# Binder edits at the surface of a Corynebacterium glycosyltransferase domain

The target was a glycosyltransferase 2-like domain-containing protein from Corynebacterium, of which the sequence used may represent a single domain.

Target sequence: MPIEPNEPNAPNEPSAPRLQTDLSVIMSVYHRDQPDALRACLDSLLHQTRPAEEILVTVDGPVGQELDAVLAEYADRITLFRLPANCGAAIARQRSLDEVTTTYTAVMDADDVCLPHRFEFQLAALAYDNLDLVGAAMYEFDGDGDGEPEELIVARRPGTPTEEIAKKVKTVTPFNHPTVIMRTELARAVGGYRPVALLEDYDFLARMLAHGAKAANLVEPLLYFRVNDAMFQRRLHKKAFVSEWRLQRNLVSYGLISWPRAVFNFFARNTFRVLPPPLLRFAYRVLFRSEAGAGNS

The site combined helix, strand and loop. It included the target's Asp43, Ser44, His47 and Thr49, the stretch from Val113 to Phe121, and Phe141, Glu220 and Tyr224, so that apolar and aromatic side chains were mixed with acidic ones. A script chose edits to a 75-residue minibinder, and each candidate was compared with the running best.

Starting binder sequence: MKIEKYEITESQKKKLIKLLKENFKVEELPSVMSVIILKVKVKGKNIHVHFVKNFVFSIGKSGLKEIEKFINEVL

This is the structural model for those sequences.
Amino acid sequence: MPIEPNEPNAPNEPSAPRLQTDLSVIMSVYHRDQPDALRACLDSLLHQTRPAEEILVTVDGPVGQELDAVLAEYADRITLFRLPANCGAAIARQRSLDEVTTTYTAVMDADDVCLPHRFEFQLAALAYDNLDLVGAAMYEFDGDGDGEPEELIVARRPGTPTEEIAKKVKTVTPFNHPTVIMRTELARAVGGYRPVALLEDYDFLARMLAHGAKAANLVEPLLYFRVNDAMFQRRLHKKAFVSEWRLQRNLVSYGLISWPRAVFNFFARNTFRVLPPPLLRFAYRVLFRSEAGAGNS
Amino acid sequence: MKIEKYEITESQKKKLIKLLKENFKVEELPSVMSVIILKVKVKGKNIHVHFVKNFVFSIGKSGLKEIEKFINEVL
Repeated sequence: MPIEPNEPNAPNEPSAPRLQTDLSVIMSVYHRDQPDALRACLDSLLHQTRPAEEILVTVDGPVGQELDAVLAEYADRITLFRLPANCGAAIARQRSLDEVTTTYTAVMDADDVCLPHRFEFQLAALAYDNLDLVGAAMYEFDGDGDGEPEELIVARRPGTPTEEIAKKVKTVTPFNHPTVIMRTELARAVGGYRPVALLEDYDFLARMLAHGAKAANLVEPLLYFRVNDAMFQRRLHKKAFVSEWRLQRNLVSYGLISWPRAVFNFFARNTFRVLPPPLLRFAYRVLFRSEAGAGNS
Repeated sequence: MKIEKYEITESQKKKLIKLLKENFKVEELPSVMSVIILKVKVKGKNIHVHFVKNFVFSIGKSGLKEIEKFINEVL
């Protein structure tokens, strides 16, 4: 039974329940990642109040001397795998996932920063309800700011409320993927990451939920998520259109939605991708009147 | 963005929180009872200072060195 994420039913006693909660981090690095961002990312994993047992990093093709130097700096605290060419995030993450030896696997993006208590709190939540999957809220920060803006944090982004995850997965991804910790054996049983360009995360999480994963989202923000501006968003819209149909077909094949729902989702999600934010908010209210006032995801 | 981690006692924690509130505009962000997150405005920029167990973490960009002075004063 899922427990409300903002009520810490996890043990807060020094003698926490003895659950096999060993943890690996999987992440990928490719040539466009920034050396200082990667350093901050790795430092945040090493500074956890409850550290992971393994940090598995797949280098997705050649990355250049600066990134290789950062990776060498951390070589005694991470495990590296190298792909000979850039194959995309799904293949790179899967390469790391194949090598996980722990009960749980945390996802981490190379340009993000974990809050110090992320693993402690998420592992406690997993243990309390014997969950298969847990996500969290996150702060969005402006990684391209030069120090002129007064605000480092530009938004707080919640995950889907725990009780709504099963419903919302039929239309939107219900997790902030970089905050996810998953049961490794379930992730493998459903086949891991597949290359659904730009939508790999949603596809993977949907398969786990369709397989019956017990899931929750914590209300606590546990990640600083780096956001980039218009160029990145525009390119995503174009590539996501083609992948969107593949995703909808997959959701049908997983038994999550019907074909009429897939067609509706295809057009609705692609329409949302091209709308300006104010108009997007208005269209969302009109389309989902029964959920008026619900938080957007 | 950079992260710095320091070990502190409860006495140092209370003193540091007091010093930060005396010298900067501070907002406490919502969190669970065992974690304190302070948003500290340093020269127009926000630094997050996290208190978890016997540790304090400072997370931010520019202005982090200014927070470090107060942490080192308390240590």

All structures and binding outcomes described here were calculated, and none came from an experiment.

## 1. Candidate p.Lys45Tyr/p.Asn46Leu

The paired edit p.Lys45Tyr/p.Asn46Leu was predicted to bind far worse than the starting design. In the binder's fourth strand, Lys45 had rested against the target's Glu148, while Asn46 grazed Glu150, Glu151 and Leu152. The candidate could not be placed reliably on the target. Removing a positive charge and a polar amide beside this acidic loop may have been unfavorable, but the effects could not be separated. Neither edit was kept.

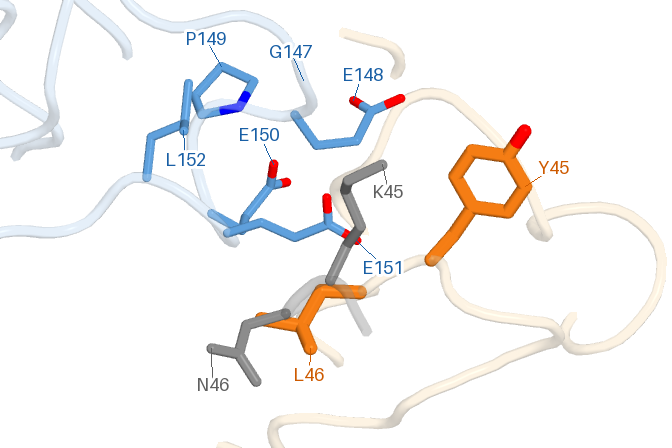
The p.Lys45Tyr/p.Asn46Leu edits near the target's Glu148, Glu150, Glu151 and Leu152, with old side chains in gray, new ones in orange and target residues in blue. Dashes in these pictures mark polar contacts in a single prediction; the text counts only contacts that most of the models share.

## 2. Candidate p.Met1Leu/p.Phe57Leu

With p.Met1Leu/p.Phe57Leu, affinity was expected to fall sharply. The binder's terminal Met1 had lain against the target's Val113, Phe141 and Leu152, and Phe57, in the fifth strand, against His47, Thr49 and Pro116. No dependable binding arrangement emerged after the edits. Leucine is apolar, but it has neither the flexible reach of methionine nor the flat face of phenylalanine, and either loss could have mattered. The starting design remained the running best.

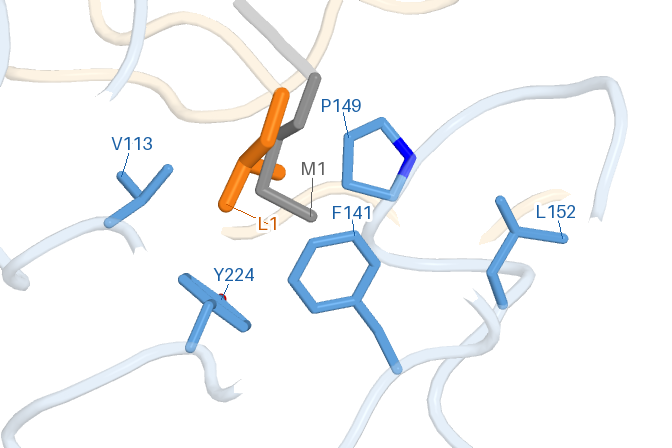
The p.Met1Leu edit with the target's Val113, Phe141 and Leu152.

## 3. Candidate p.Phe57Gln

The single edit p.Phe57Gln was greatly inferior by the score. Where the binder's phenyl ring had covered the target's His47, Thr49 and Pro116, glutamine offered a flexible polar chain, and the position of the binder became uncertain. Aromatic rings pack well against histidine and proline, so the ring probably helped to anchor the complex. Phe57 stayed.

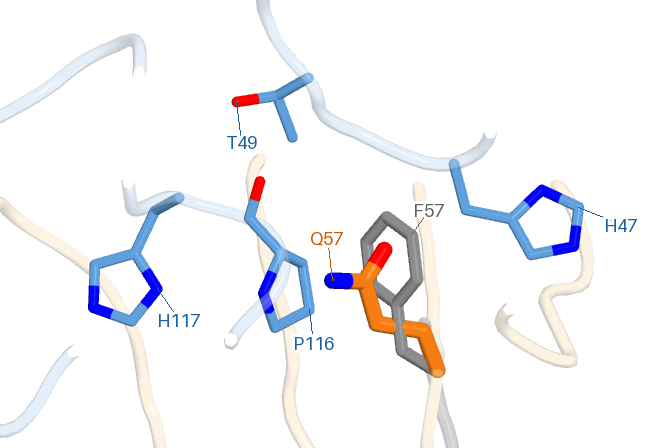
The p.Phe57Gln variant overlaid on the earlier design's pose, with the target's His47, Thr49, Pro116 and His117.

## 4. Candidate p.Val32Thr

The edit p.Val32Thr was expected to reduce affinity. Val32, in a binder loop, had packed against the target's Phe121. Threonine formed a backbone hydrogen bond to the target's Glu220 but gave up that packing, and elsewhere the binder's Ile3 parted from the target's His47. Exchanging a methyl for a hydroxyl apparently cost more than the new bond returned, and the edit was dropped.

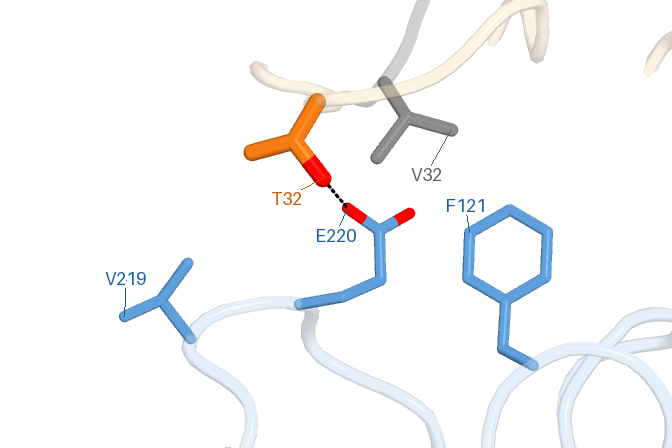
The p.Val32Thr edit with the target's Phe121, Val219 and Glu220.

## 5. Candidate p.Val32Gln

At the same position, p.Val32Gln was predicted to bind better. Glutamine preserved valine's contact with the target's Phe121, and added both packing against Glu220 and a backbone hydrogen bond to it. Since threonine had also made such a bond, the advantage more likely came from length: glutamine's methylene groups can lie along an aromatic ring while its amide remains in polar surroundings. This candidate became the running best.

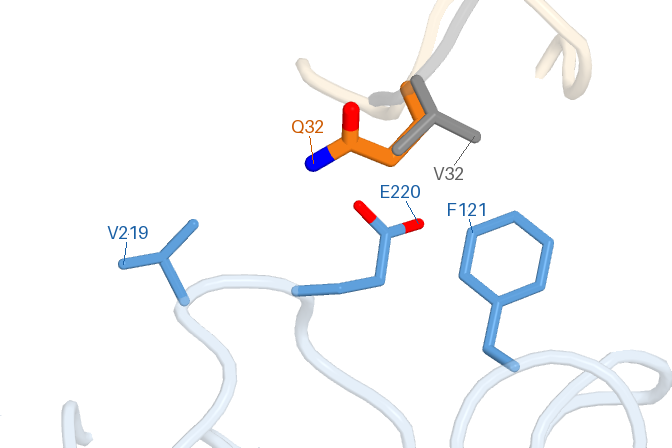
The p.Val32Gln edit with the target's Phe121, Val219 and Glu220.

## 6. Candidate p.Met33Leu

By the score, p.Met33Leu was inferior to the Gln32 design. Neither methionine nor leucine at this binder loop position touched the target consistently, so direct contacts did not explain the result. The binder's Ile3 again lost its packing on the target's His47, which hinted at an indirect effect on how the binder sat. Met33 was retained.

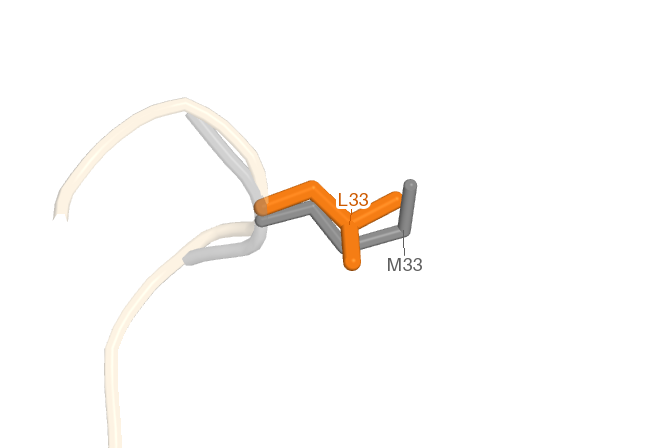
The p.Met33Leu edit, with no target residue near enough to be drawn.

## 7. Candidate p.Phe57Leu

Tried alone on the running best, p.Phe57Leu was expected to reduce affinity greatly. The binder moved, and Leu57 made no lasting contact in place of the ring's packing on the target's His47, Thr49 and Pro116. Both a polar and an aliphatic replacement had now fared badly, suggesting that the patch called for the size and flatness of a ring as well as apolar character. The edit was rejected.

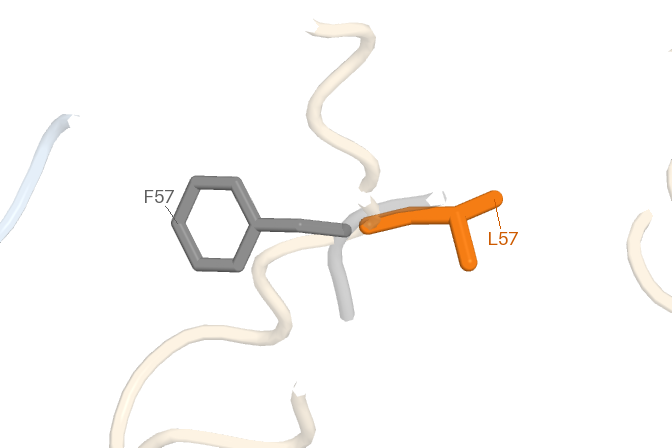
The p.Phe57Leu edit with the old binder overlaid on the new pose, and no target residue within drawing distance.

## 8. Candidate p.Met33Leu/p.Phe55Gln

The combination p.Met33Leu/p.Phe55Gln was predicted to bind much worse. Neither original binder residue had been in steady contact with the target. Leu33 still was not, and Gln55, in the fifth strand, only brushed the target's Thr49 and Pro116. As the binder shifted, its Gln32 left the target's Phe121, and its His48 lost both packing on Ile153 and a hydrogen bond to Tyr224.

Because p.Met33Leu alone had been less damaging, the edit at position 55 probably added to the loss, perhaps by removing a ring that supported the binder's own fold. Both edits were discarded.

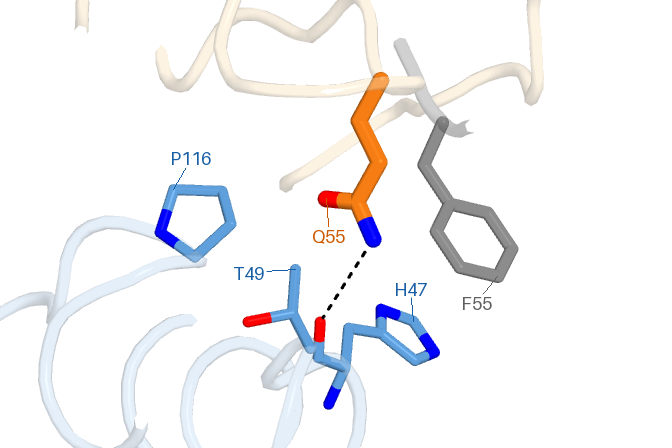
The p.Phe55Gln edit with the target's His47, Thr49 and Pro116.

## 9. Candidate p.Val35Asn/p.His48Trp

A steep loss of affinity was predicted for p.Val35Asn/p.His48Trp. The binder's loop residue Val35 had packed on the target's His117 and Phe121. His48, in the binder's fourth strand, had sat against the target's Leu152, Ile153 and Tyr224 and hydrogen-bonded to the tyrosine. The candidate had no credible docked position. Asparagine may have been too polar for the first patch, or tryptophan too bulky for the second, and the running best was unchanged.

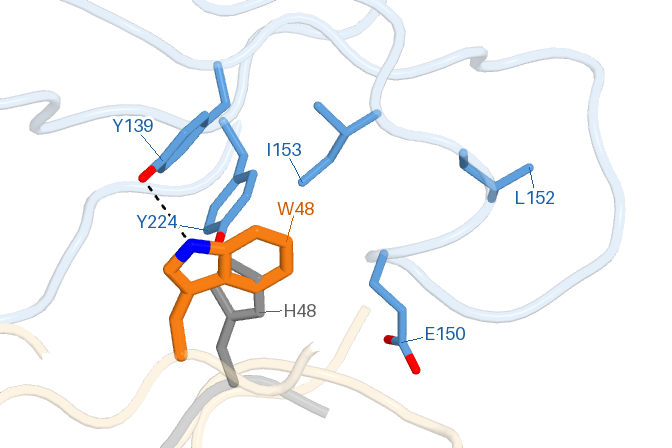
The p.His48Trp edit with the target's Tyr139, Leu152, Ile153 and Tyr224.

## 10. Candidate p.Lys5Arg/p.Val52Asp

The candidate carrying p.Lys5Arg/p.Val52Asp was far inferior by the score. In the binder's first strand, Lys5 had packed on the target's His47, whereas arginine hydrogen-bonded to that residue's backbone and lay against Pro116. In the fourth strand, Val52 had packed on the target's Thr49 and His117, whereas aspartate brought a negative charge close to Glu120.

The binder settled differently. Its Ser31, Gln32 and Met33 gained packing on the target's Glu220, Val219 and Phe121, respectively, but Gln32 lost Phe121, and Ile3 lost Ser44 and His47. Repulsion between the carboxylates was a plausible cause, although neither edit was tested alone. Neither was carried forward.

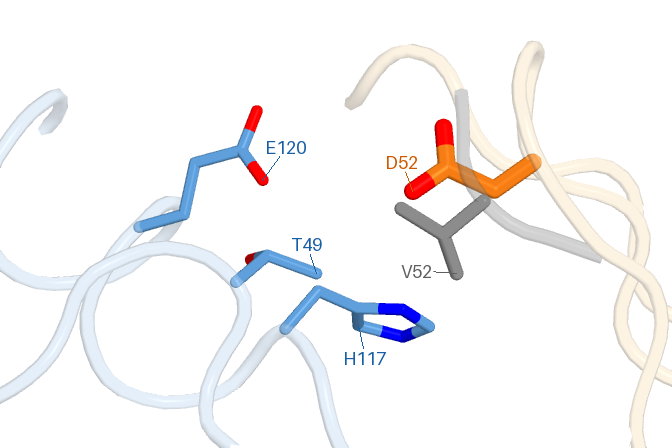
The p.Val52Asp edit with the target's Thr49, His117 and Glu120.

## 11. Candidate p.Lys53Arg

The edit p.Lys53Arg left predicted affinity essentially unchanged. Lys53, in a binder loop, had formed a salt bridge with the target's Glu120, and arginine did the same. Either positive group seemed adequate in this setting, and lysine was kept.

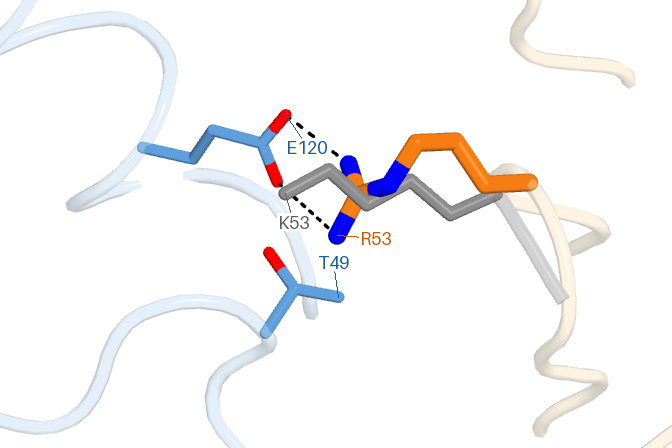
The p.Lys53Arg edit with the target's Thr49 and Glu120.

## 12. Candidate p.His50Tyr

With p.His50Tyr, the binder was predicted to bind far worse. His50, in its fourth strand, had packed on the target's Leu115, Pro116 and Tyr224 while hydrogen-bonding to Tyr224. The tyrosine variant could not be positioned with any certainty. Its longer side chain carries the polar group farther out and probably could not reproduce the compact fit of the imidazole. His50 remained.

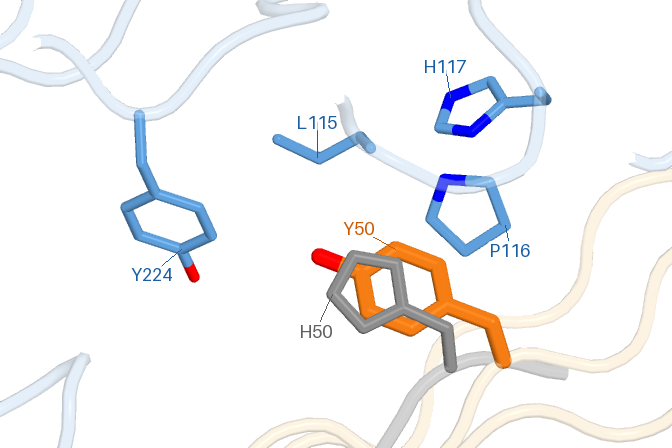
The p.His50Tyr edit with the target's Leu115, Pro116, His117 and Tyr224.

## 13. Candidate p.Ser31Thr/p.Ser34Pro

The loop edits p.Ser31Thr/p.Ser34Pro were expected to enhance affinity. The binder's Thr31 maintained the hydrogen bond that serine had made to the target's Glu220. Ser34 had only skimmed the target's Phe121, and proline made no persistent contact, so contacts at these positions did not account for the gain. Both new residues restrict backbone motion and may have steadied the loop, though neither could be credited alone. Both joined Gln32 in the new running best.

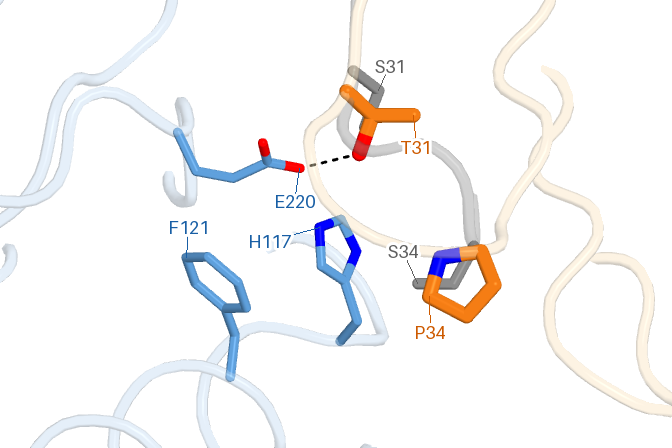
The p.Ser31Thr/p.Ser34Pro edits with the target's His117, Phe121 and Glu220.

## 14. Candidate p.Lys53Arg

On the new running best, p.Lys53Arg was inferior by the score. The salt bridge to the target's Glu120 survived, but the binder shifted. Its Ile3 moved from the target's Asp43, Ser44 and His47 to Pro116, while its Thr31 and Met33 gained packing on the target's Glu220 and Leu218, respectively. The same edit had earlier been neutral, so the penalty seemed to depend on the remodelled loop and the resulting placement. Lys53 was retained.

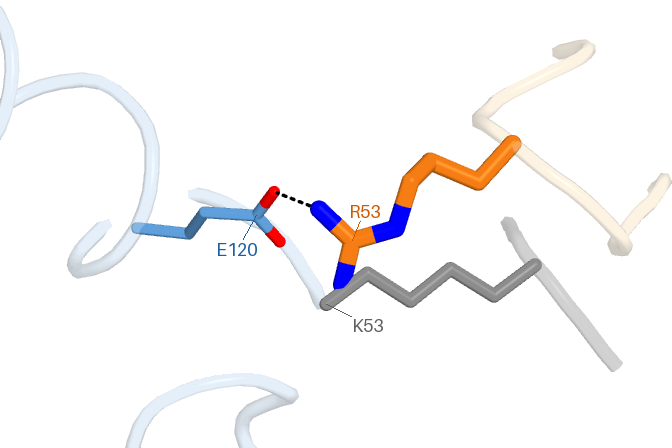
The p.Lys53Arg edit with the target's Glu120.

## The final design and what the predictions favored

The best design overall was candidate 13, carrying p.Ser31Thr/p.Val32Gln/p.Ser34Pro. It was predicted to bind far better than the starting design, and its interface was modelled with confidence.

Final binder sequence: MKIEKYEITESQKKKLIKLLKENFKVEELPTQMPVIILKVKVKGKNIHVHFVKNFVFSIGKSGLKEIEKFINEVL

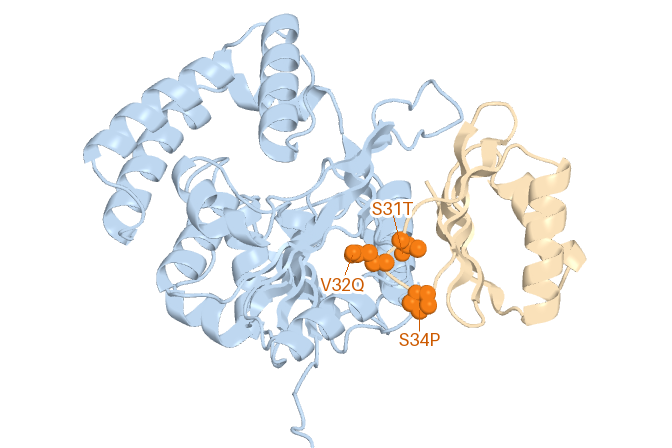
The whole final complex, with the target in pale blue, the binder in pale orange and side chains that differ from the start as orange spheres.

The predictions favored a core of closely fitted rings: the binder's Phe57 on the target's His47, Thr49 and Pro116, and its His50 on Leu115 and Pro116, with His50 and His48 both hydrogen-bonded to the target's Tyr224. Around them, the binder's apolar Met1, Ile3, Val52 and Ile59 supplied packing, although their individual importance was not isolated.

At the acidic edge, the predictions favored lysine at binder position 53 for the target's Glu120, a hydroxyl at 31 for Glu220, and a side chain at 32 long enough to span Phe121 and Glu220. The preferred loop also held Pro34 and Met33, the latter finally resting on the target's His117, Glu120 and Phe121.

They disfavored leucine or glutamine at binder position 57, tyrosine at 50, threonine at 32 and leucine at 33. Less certainly, because the evidence came from paired edits, they argued against an acid at 52, extra bulk at 48, polar replacements at 35 or 55, and loss of the positive charge at 45.